User: The target is the phosphatase KdsC: MSVDALVRNIRFVAFDFDGVFTDDKVYVMEDGREAVRCFRGDGIGLQKLRALGIETAIISTEANPVVSARAKKLKIRCIQDCSDKRATLESLIHELGISLDQTAFVGNDINDLSCLRCVGLPIIVSNAHSDIIQYAAYRTRTPGGHGAVREICDWIEQSMQAPAVLSGRM
The starting minibinder is: RVKIINGGLPFVTVPLPEYGLYISILADGSYLQPDEESLRIAEEYLRSLSPEEREEIARKAREAYEAWRRARQ

Computed backbone of the complex, before any changes:
């Protein structure tokens, strides 16, 4: 299987939220409210995937409602407060009639490893934990919260229309 | 000696710790890098390997893909 064939086979992209849509930092208020910062351009990228008929979802262990609030603004599916990301991922693809080899997962940390190791296209952001880098087919140039989601969306769109850029072959 | 990592994925990974890079190589020998400099480094490294080392990487990448596919039957 080539890089081009792998990307063109994708029908579903699942994303972690913290460290992927965000820079993995949180503003914490004295009353316990929390805020996160996201990149506006990610929304344009997700619209490109929607136009291509590619399903998207956020799968997050985070309980704070900021995750669902961002997903609602982006108009994508969200499963938050998830105890088992891999089980959730497998349930979603079953519902969608999609296989693991048609699935990409975007992660940044060790708790993403079970998803990264089972999908056909494992992707990590540039700021990912060093212990998971070896499990990715693609690592973004831009960090989470700074355009990594947009970069991934743009890359997938381009790869549907032309040979993948920044690729080599032995 | 080249290090080849099989993480149970449809590819193998070759670490280049001197450069902080990893090359994840698919069954047909193709790979991705995030920018042009990383791509250049990966290309130069792989070209520097012996034909035997390149064939070992390619063989292990094909084996990883086949094992990954069998697990989904």
Where do they meet?

Advisor: The binder covers target residues I133 to Y138, the N-terminus and a patch around R117 to P122. Its third strand and the adjoining loop pair with the backbone of the target's tail at L166, G168 and M170. Every structure and binding effect here is computed, not measured.

User: The first mutant changes D to Q at position 28, G to D at position 29 and A to L at position 58. Binder D28 touches target M1, S2 and R169, while G29 pairs with target M170 and A58 grazes it. How does binding shift?

Advisor: Predicted binding shifts sharply downward, with no reliable pose. Replacing glycine may crowd the strand pairing, but no change is isolated.

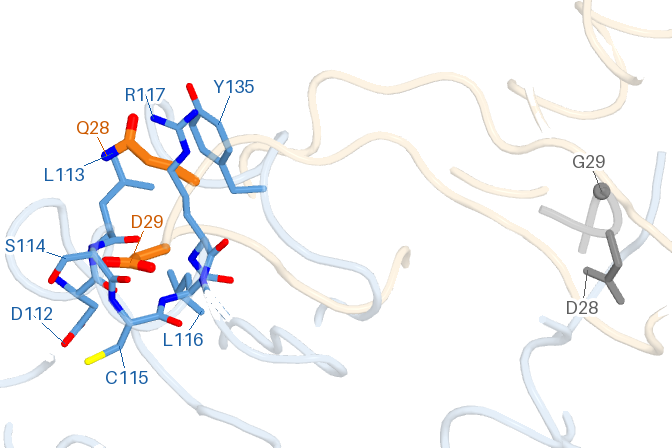
Positions 28 and 29 overlaid on the earlier pose near target R117 and Y135, with old side chains gray, new ones orange and target residues blue. In every panel, a dashed line is a polar contact in that particular model; the description keeps to bonds found in a majority of the models.

User: What would you expect from I to F at position 57, in the second helix against target M170?

Advisor: Expect weaker binding. The ring still meets M170, perhaps fitting less comfortably, and binder R72 comes near the similarly charged target R86.

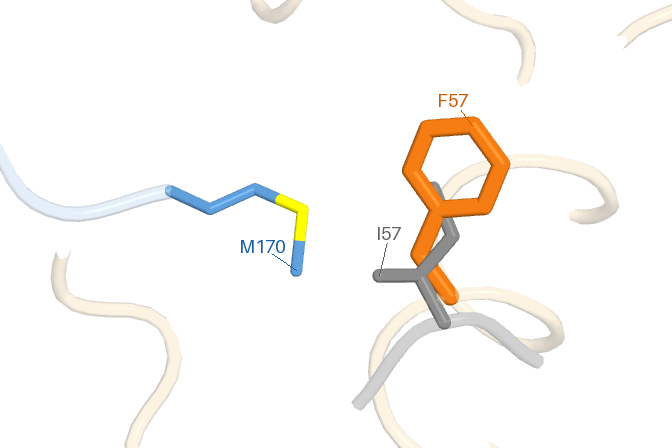
I to F at position 57, beside target M170.

User: Binder S24 hydrogen-bonds to target A136's backbone, and Q33 pairs with target L166. Do S to A at position 24 and Q to M at position 33 make a better or worse binder?

Advisor: A worse one, as modelled. A24 rests on target A137 and M33 keeps the pairing. Despite new contacts elsewhere, binder G7 and L9 lose target R117, and L9 loses target Y135, which may explain the drop.

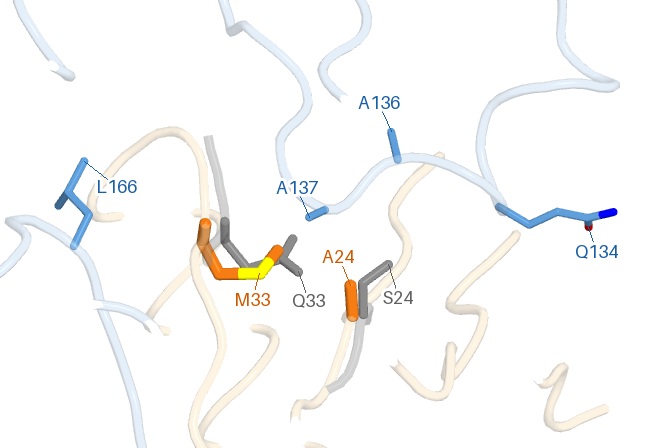
The changes at positions 24 and 33, with target A136, A137 and L166.

User: What is the expected affinity change for Y to W at position 22 with A to G at position 27? Y22 lies against target I133 and Q134, and A27 brushes target M1.

Advisor: A large predicted decrease, without a dependable pose. Tryptophan may be too bulky, or glycine may loosen the loop.

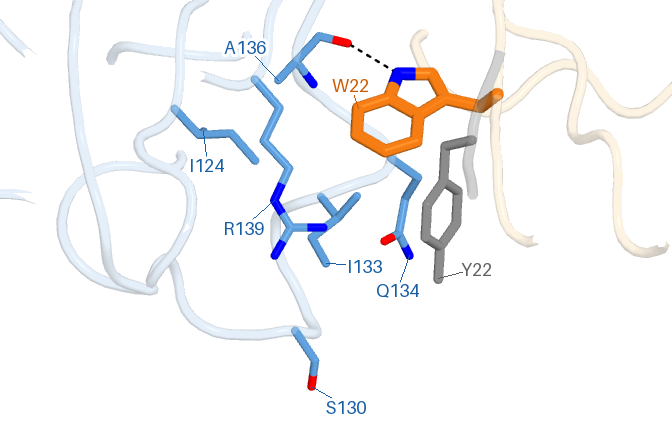
Y to W at position 22, near target I133 and Q134.

User: How does binding shift with G to L at position 7 and S to A at position 24? G7's backbone hydrogen-bonds to target R117, and S24 bonds to target A136.

Advisor: It shifts upward in the prediction, making this the best design so far. L7 lies on target Q134 and Y135, and A24 on target A137, while binder I5 eases off Q134. Leucine plausibly adds buried surface, though neither change appears alone.

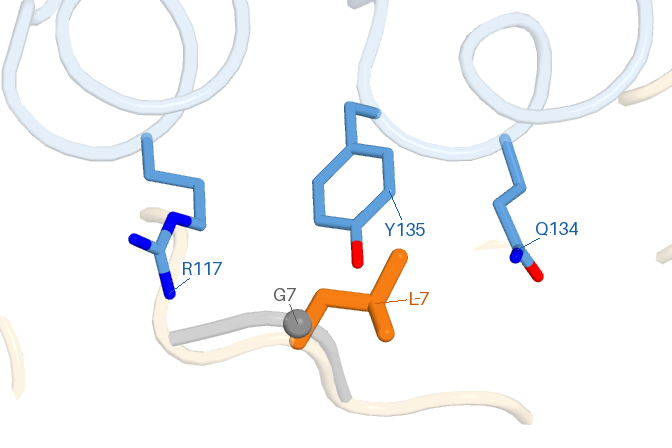
G to L at position 7, with target R117, Q134 and Y135.

User: On that design, what would you expect from A to P at position 27, which only skims target M1?

Advisor: Expect stronger binding, so the change is kept. Proline settles against M1 and may stiffen the loop between strands. Binder R72 gains a hydrogen bond to target R117's backbone but nears target R86, and binder L26 leaves target L6.

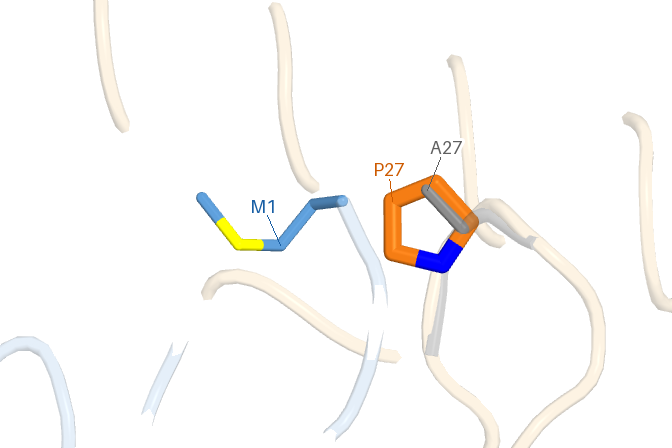
A to P at position 27, beside target M1.

User: Is the binder better or worse with Y to M at position 22 and Y to L at position 31? Y22 touches target I133 and Q134, and Y31 lies along target G168 and R169.

Advisor: Much worse by prediction, with no clear placement. One or both flat rings may supply packing that aliphatic chains cannot.

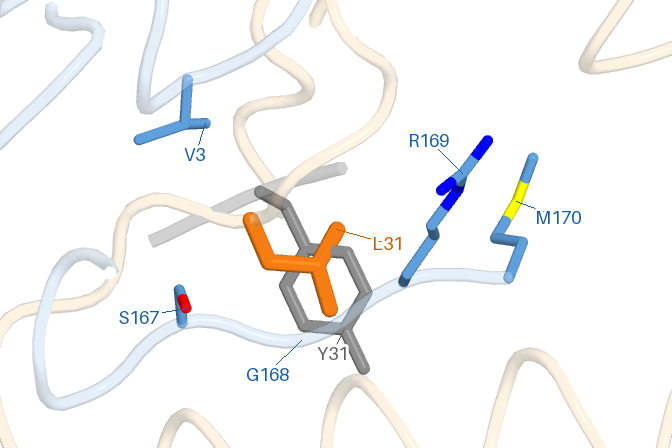
Y to L at position 31, overlaid on the earlier pose near target G168 and R169.

User: What affinity change is expected for R to K at position 69, a helix residue without steady target contact?

Advisor: None to speak of is predicted, and the change is not kept. Lysine preserves the charge and likewise makes no lasting contact.

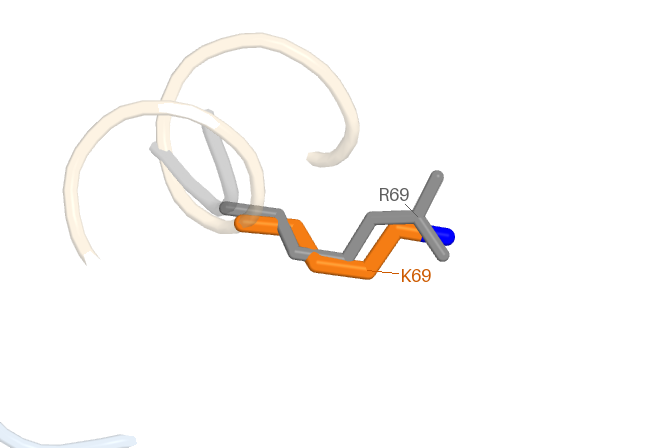
R to K at position 69, with no target residue close enough to draw.

User: Take I to F at position 5, L to M at position 32 and W to Y at position 68. I5 grazes target Q134, L32 sits among target V3, Y138, W155 and S167, and W68 covers target D101, V119 and G120. How does binding shift?

Advisor: Predicted binding shifts upward, and all three join the best design so far. F5 and M32 keep the same neighbours. Y68 touches D101 and V119 and hydrogen-bonds to the backbone of target C118 and G120. Binder L9 gains target P122, binder P34 gains target Y138 and R139, and binder R72 leaves target R86. The new hydrogen bonds may help, but the credit cannot be divided.

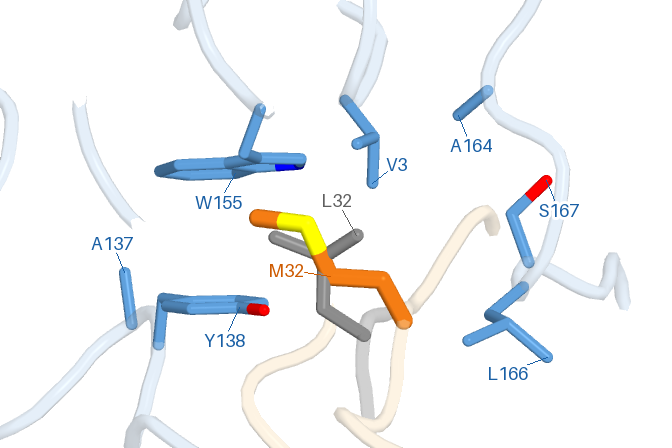
L to M at position 32, among target V3, Y138, W155 and S167.

User: What would you expect from L to K at position 26, D to E at position 28 and E to A at position 36? L26 touches target M1 to V3 and L6, D28 bonds to target M1 and R169, and E36 brushes target L166.

Advisor: Expect far weaker binding and no trustworthy pose. Burying lysine in a largely hydrophobic patch is one plausible cause.

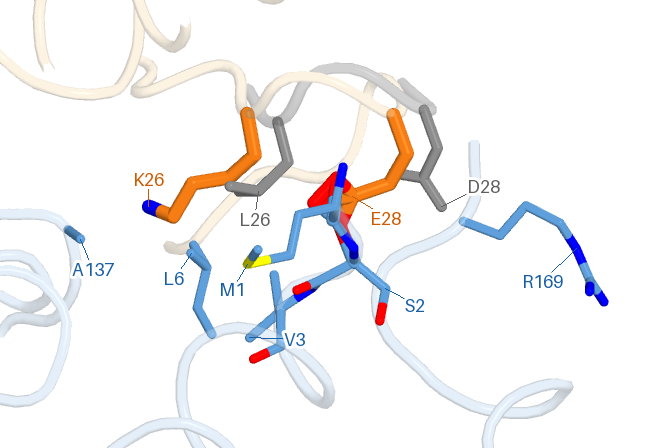
The changes at positions 26 and 28, with target M1, V3 and L6.

User: Do Y to F at position 22, Y to L at position 31 and R to Y at position 54 help or hurt? The old residues touch target I133 and Q134, G168 and R169, and M170, respectively.

Advisor: They make a much worse predicted binder, its placement unresolved. Leucine at 31 recurs in a steep loss, which is suggestive but not proof.

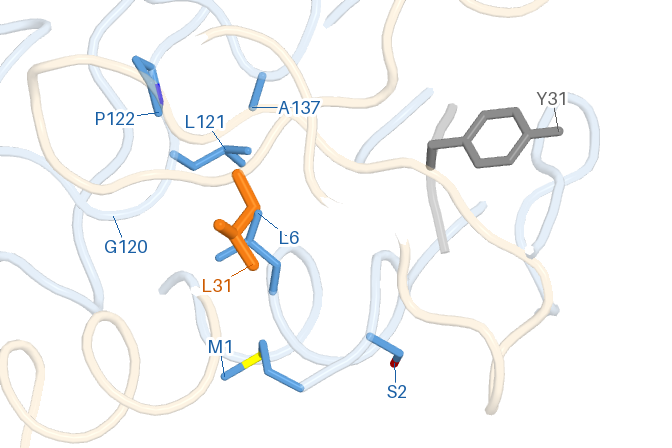
Y to L at position 31, overlaid on the earlier pose near target L6 and P122.

User: What affinity change follows F to M at position 11, A to L at position 24 and R to D at position 54? F11 covers target P122, A136 and A137, A24 meets A137 too, and R54 meets target M170.

Advisor: A large computed decrease, with no settled pose. Losing the ring or overfilling the space at 24 could be responsible.

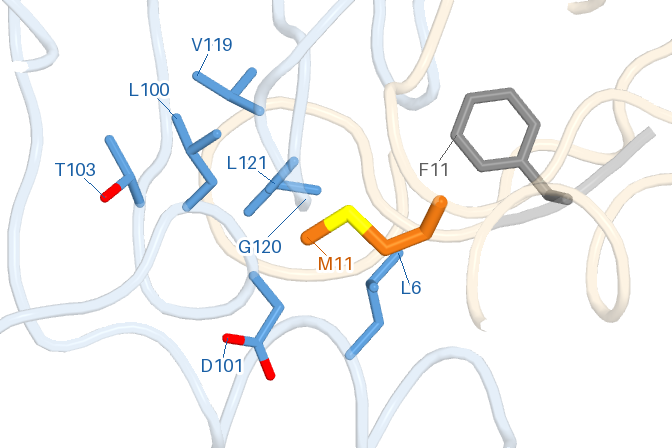
F to M at position 11, overlaid on the earlier pose near target V119 and G120.

User: How does binding shift with P to L at position 27 and D to N at position 35, loop residues touching target M1 and R141, respectively?

Advisor: It is predicted to fall steeply. L27 still meets M1, but N35 leaves R141 and only grazes target L166. Binder P34 loses target Y138 and R139, and binder L26 loses target S2, suggesting that both loops sit less snugly.

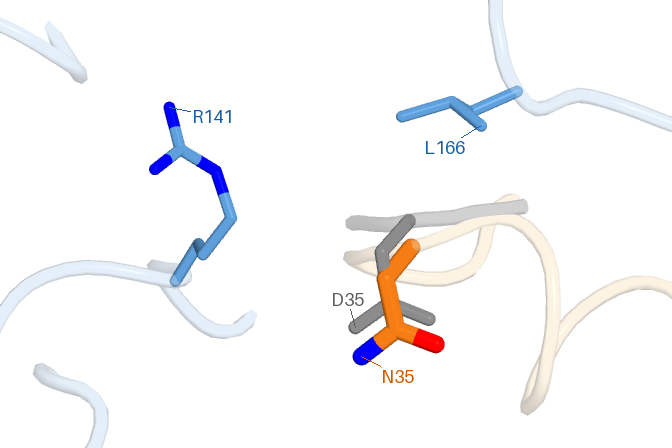
D to N at position 35, with target R141 and L166.

User: What would you expect from P to E at position 34 with D to N at position 35? Both touch target R141, and P34 also touches target Y138 and R139.

Advisor: Expect much weaker binding, with the pose uncertain. Proline may shape this loop, and aspartate may suit the positive R141.

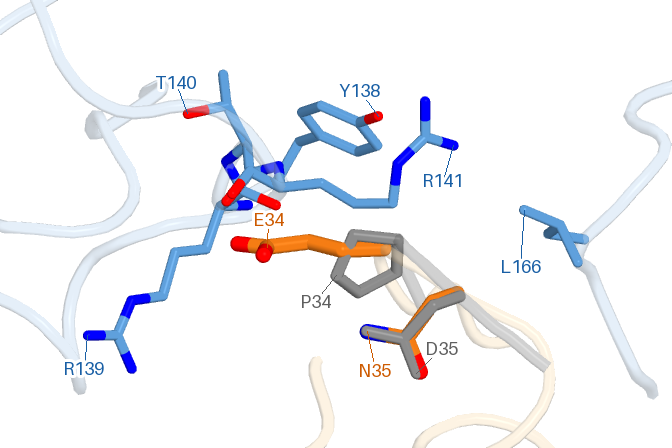
The changes at positions 34 and 35, overlaid on the earlier pose near target Y138 and R141.

User: Consider Y to F at position 22, Y to W at position 31 and R to F at position 54. Y22 meets target I133 and Q134, and the others meet the target's tail. Better or worse?

Advisor: Far worse, as modelled. All three keep their partners and W31 adds target M170, while binder Y68 and R72 lose target V119 and L100, respectively. The contacts do not clearly explain so large a drop.

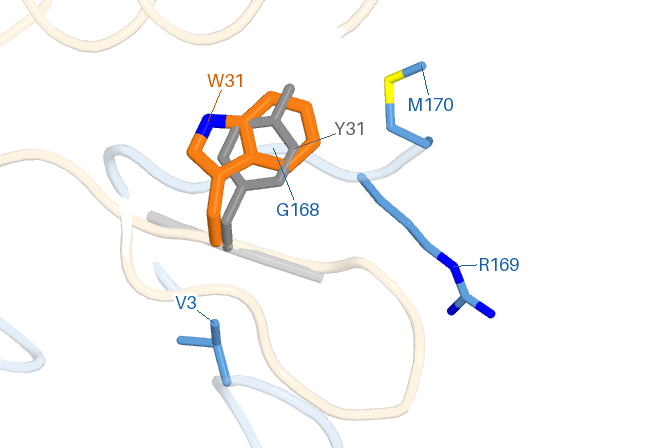
Y to W at position 31, with target G168, R169 and M170.

User: What is the expected affinity change for F to W at position 11, against target P122, A136 and A137?

Advisor: A large predicted decrease. W11 trades A136 for target L6, and binder L9, P10 and Y68 lose target P122, G120 and V119, respectively. The larger ring probably displaces its neighbours.

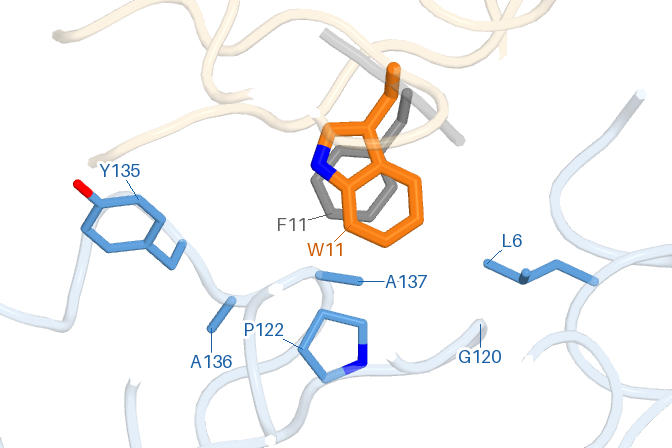
F to W at position 11, with target L6, P122 and A137.

User: How does binding shift with S to N at position 30, which hydrogen-bonds to target V3's backbone?

Advisor: Downward, in the prediction. N30 keeps that bond and adds target S2, and binder E36 gains target L166, so the contacts leave the loss unexplained.

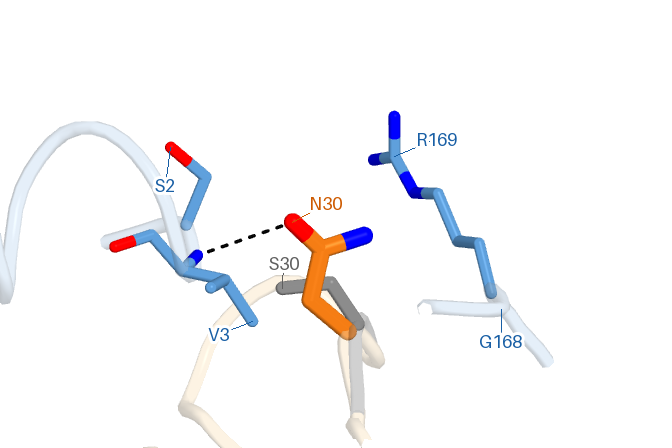
S to N at position 30, with target S2 and V3.

User: What would you expect from P to G at position 10, Y to W at position 22 and A to N at position 24? They touch target G120, I133 and Q134, and A137, respectively.

Advisor: Expect far weaker binding, with no convincing pose. A looser loop or a crowded second strand could explain it.

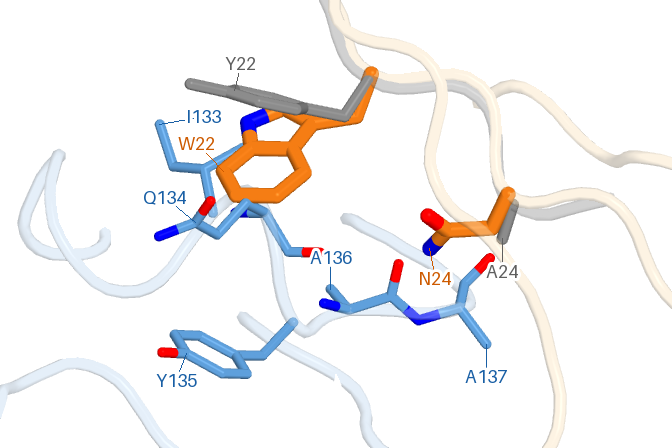
The changes at positions 22 and 24, overlaid on the earlier pose near target Q134 and A137.

User: Which design is best overall?

Advisor: The one carrying F5, L7, A24, P27, M32 and Y68, predicted to bind far better than the start, with a confidently modelled interface: RVKIFNLGLPFVTVPLPEYGLYIAILPDGSYMQPDEESLRIAEEYLRSLSPEEREEIARKAREAYEAYRRARQ

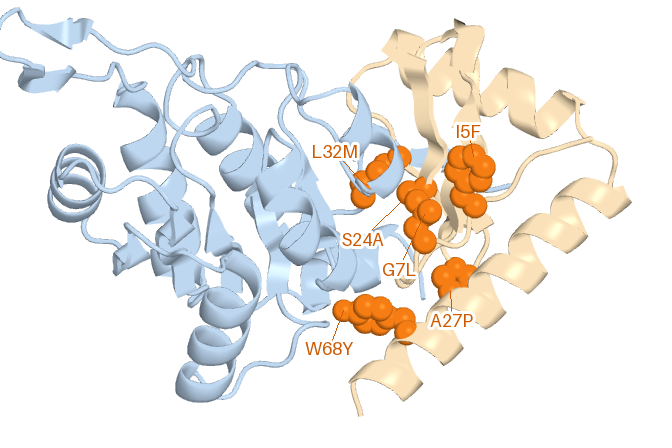
The final complex, with the target pale blue, the binder pale orange and changed side chains as orange spheres.

User: What does this target want from a binder?

Advisor: The predictions favor backbone pairing with the target's tail through binder G29, Y31 and Q33, surrounded by hydrophobic packing. Binder L7, L9, F11, Y22 and a small A24 cover target I133 to A137. Binder L26 and P27 hold the target's N-terminus, and M32 sits by target Y138 and W155. Binder P34 and D35 meet target R141, while S30 and Y68 offer hydroxyls to the target's backbone.

They disfavor extra bulk at binder positions 11, 30 and 57. Less certainly, because those changes come in groups, they disfavor replacing Y22 or Y31, enlarging A24, putting charge at 26 or 29, and disturbing P34 and D35.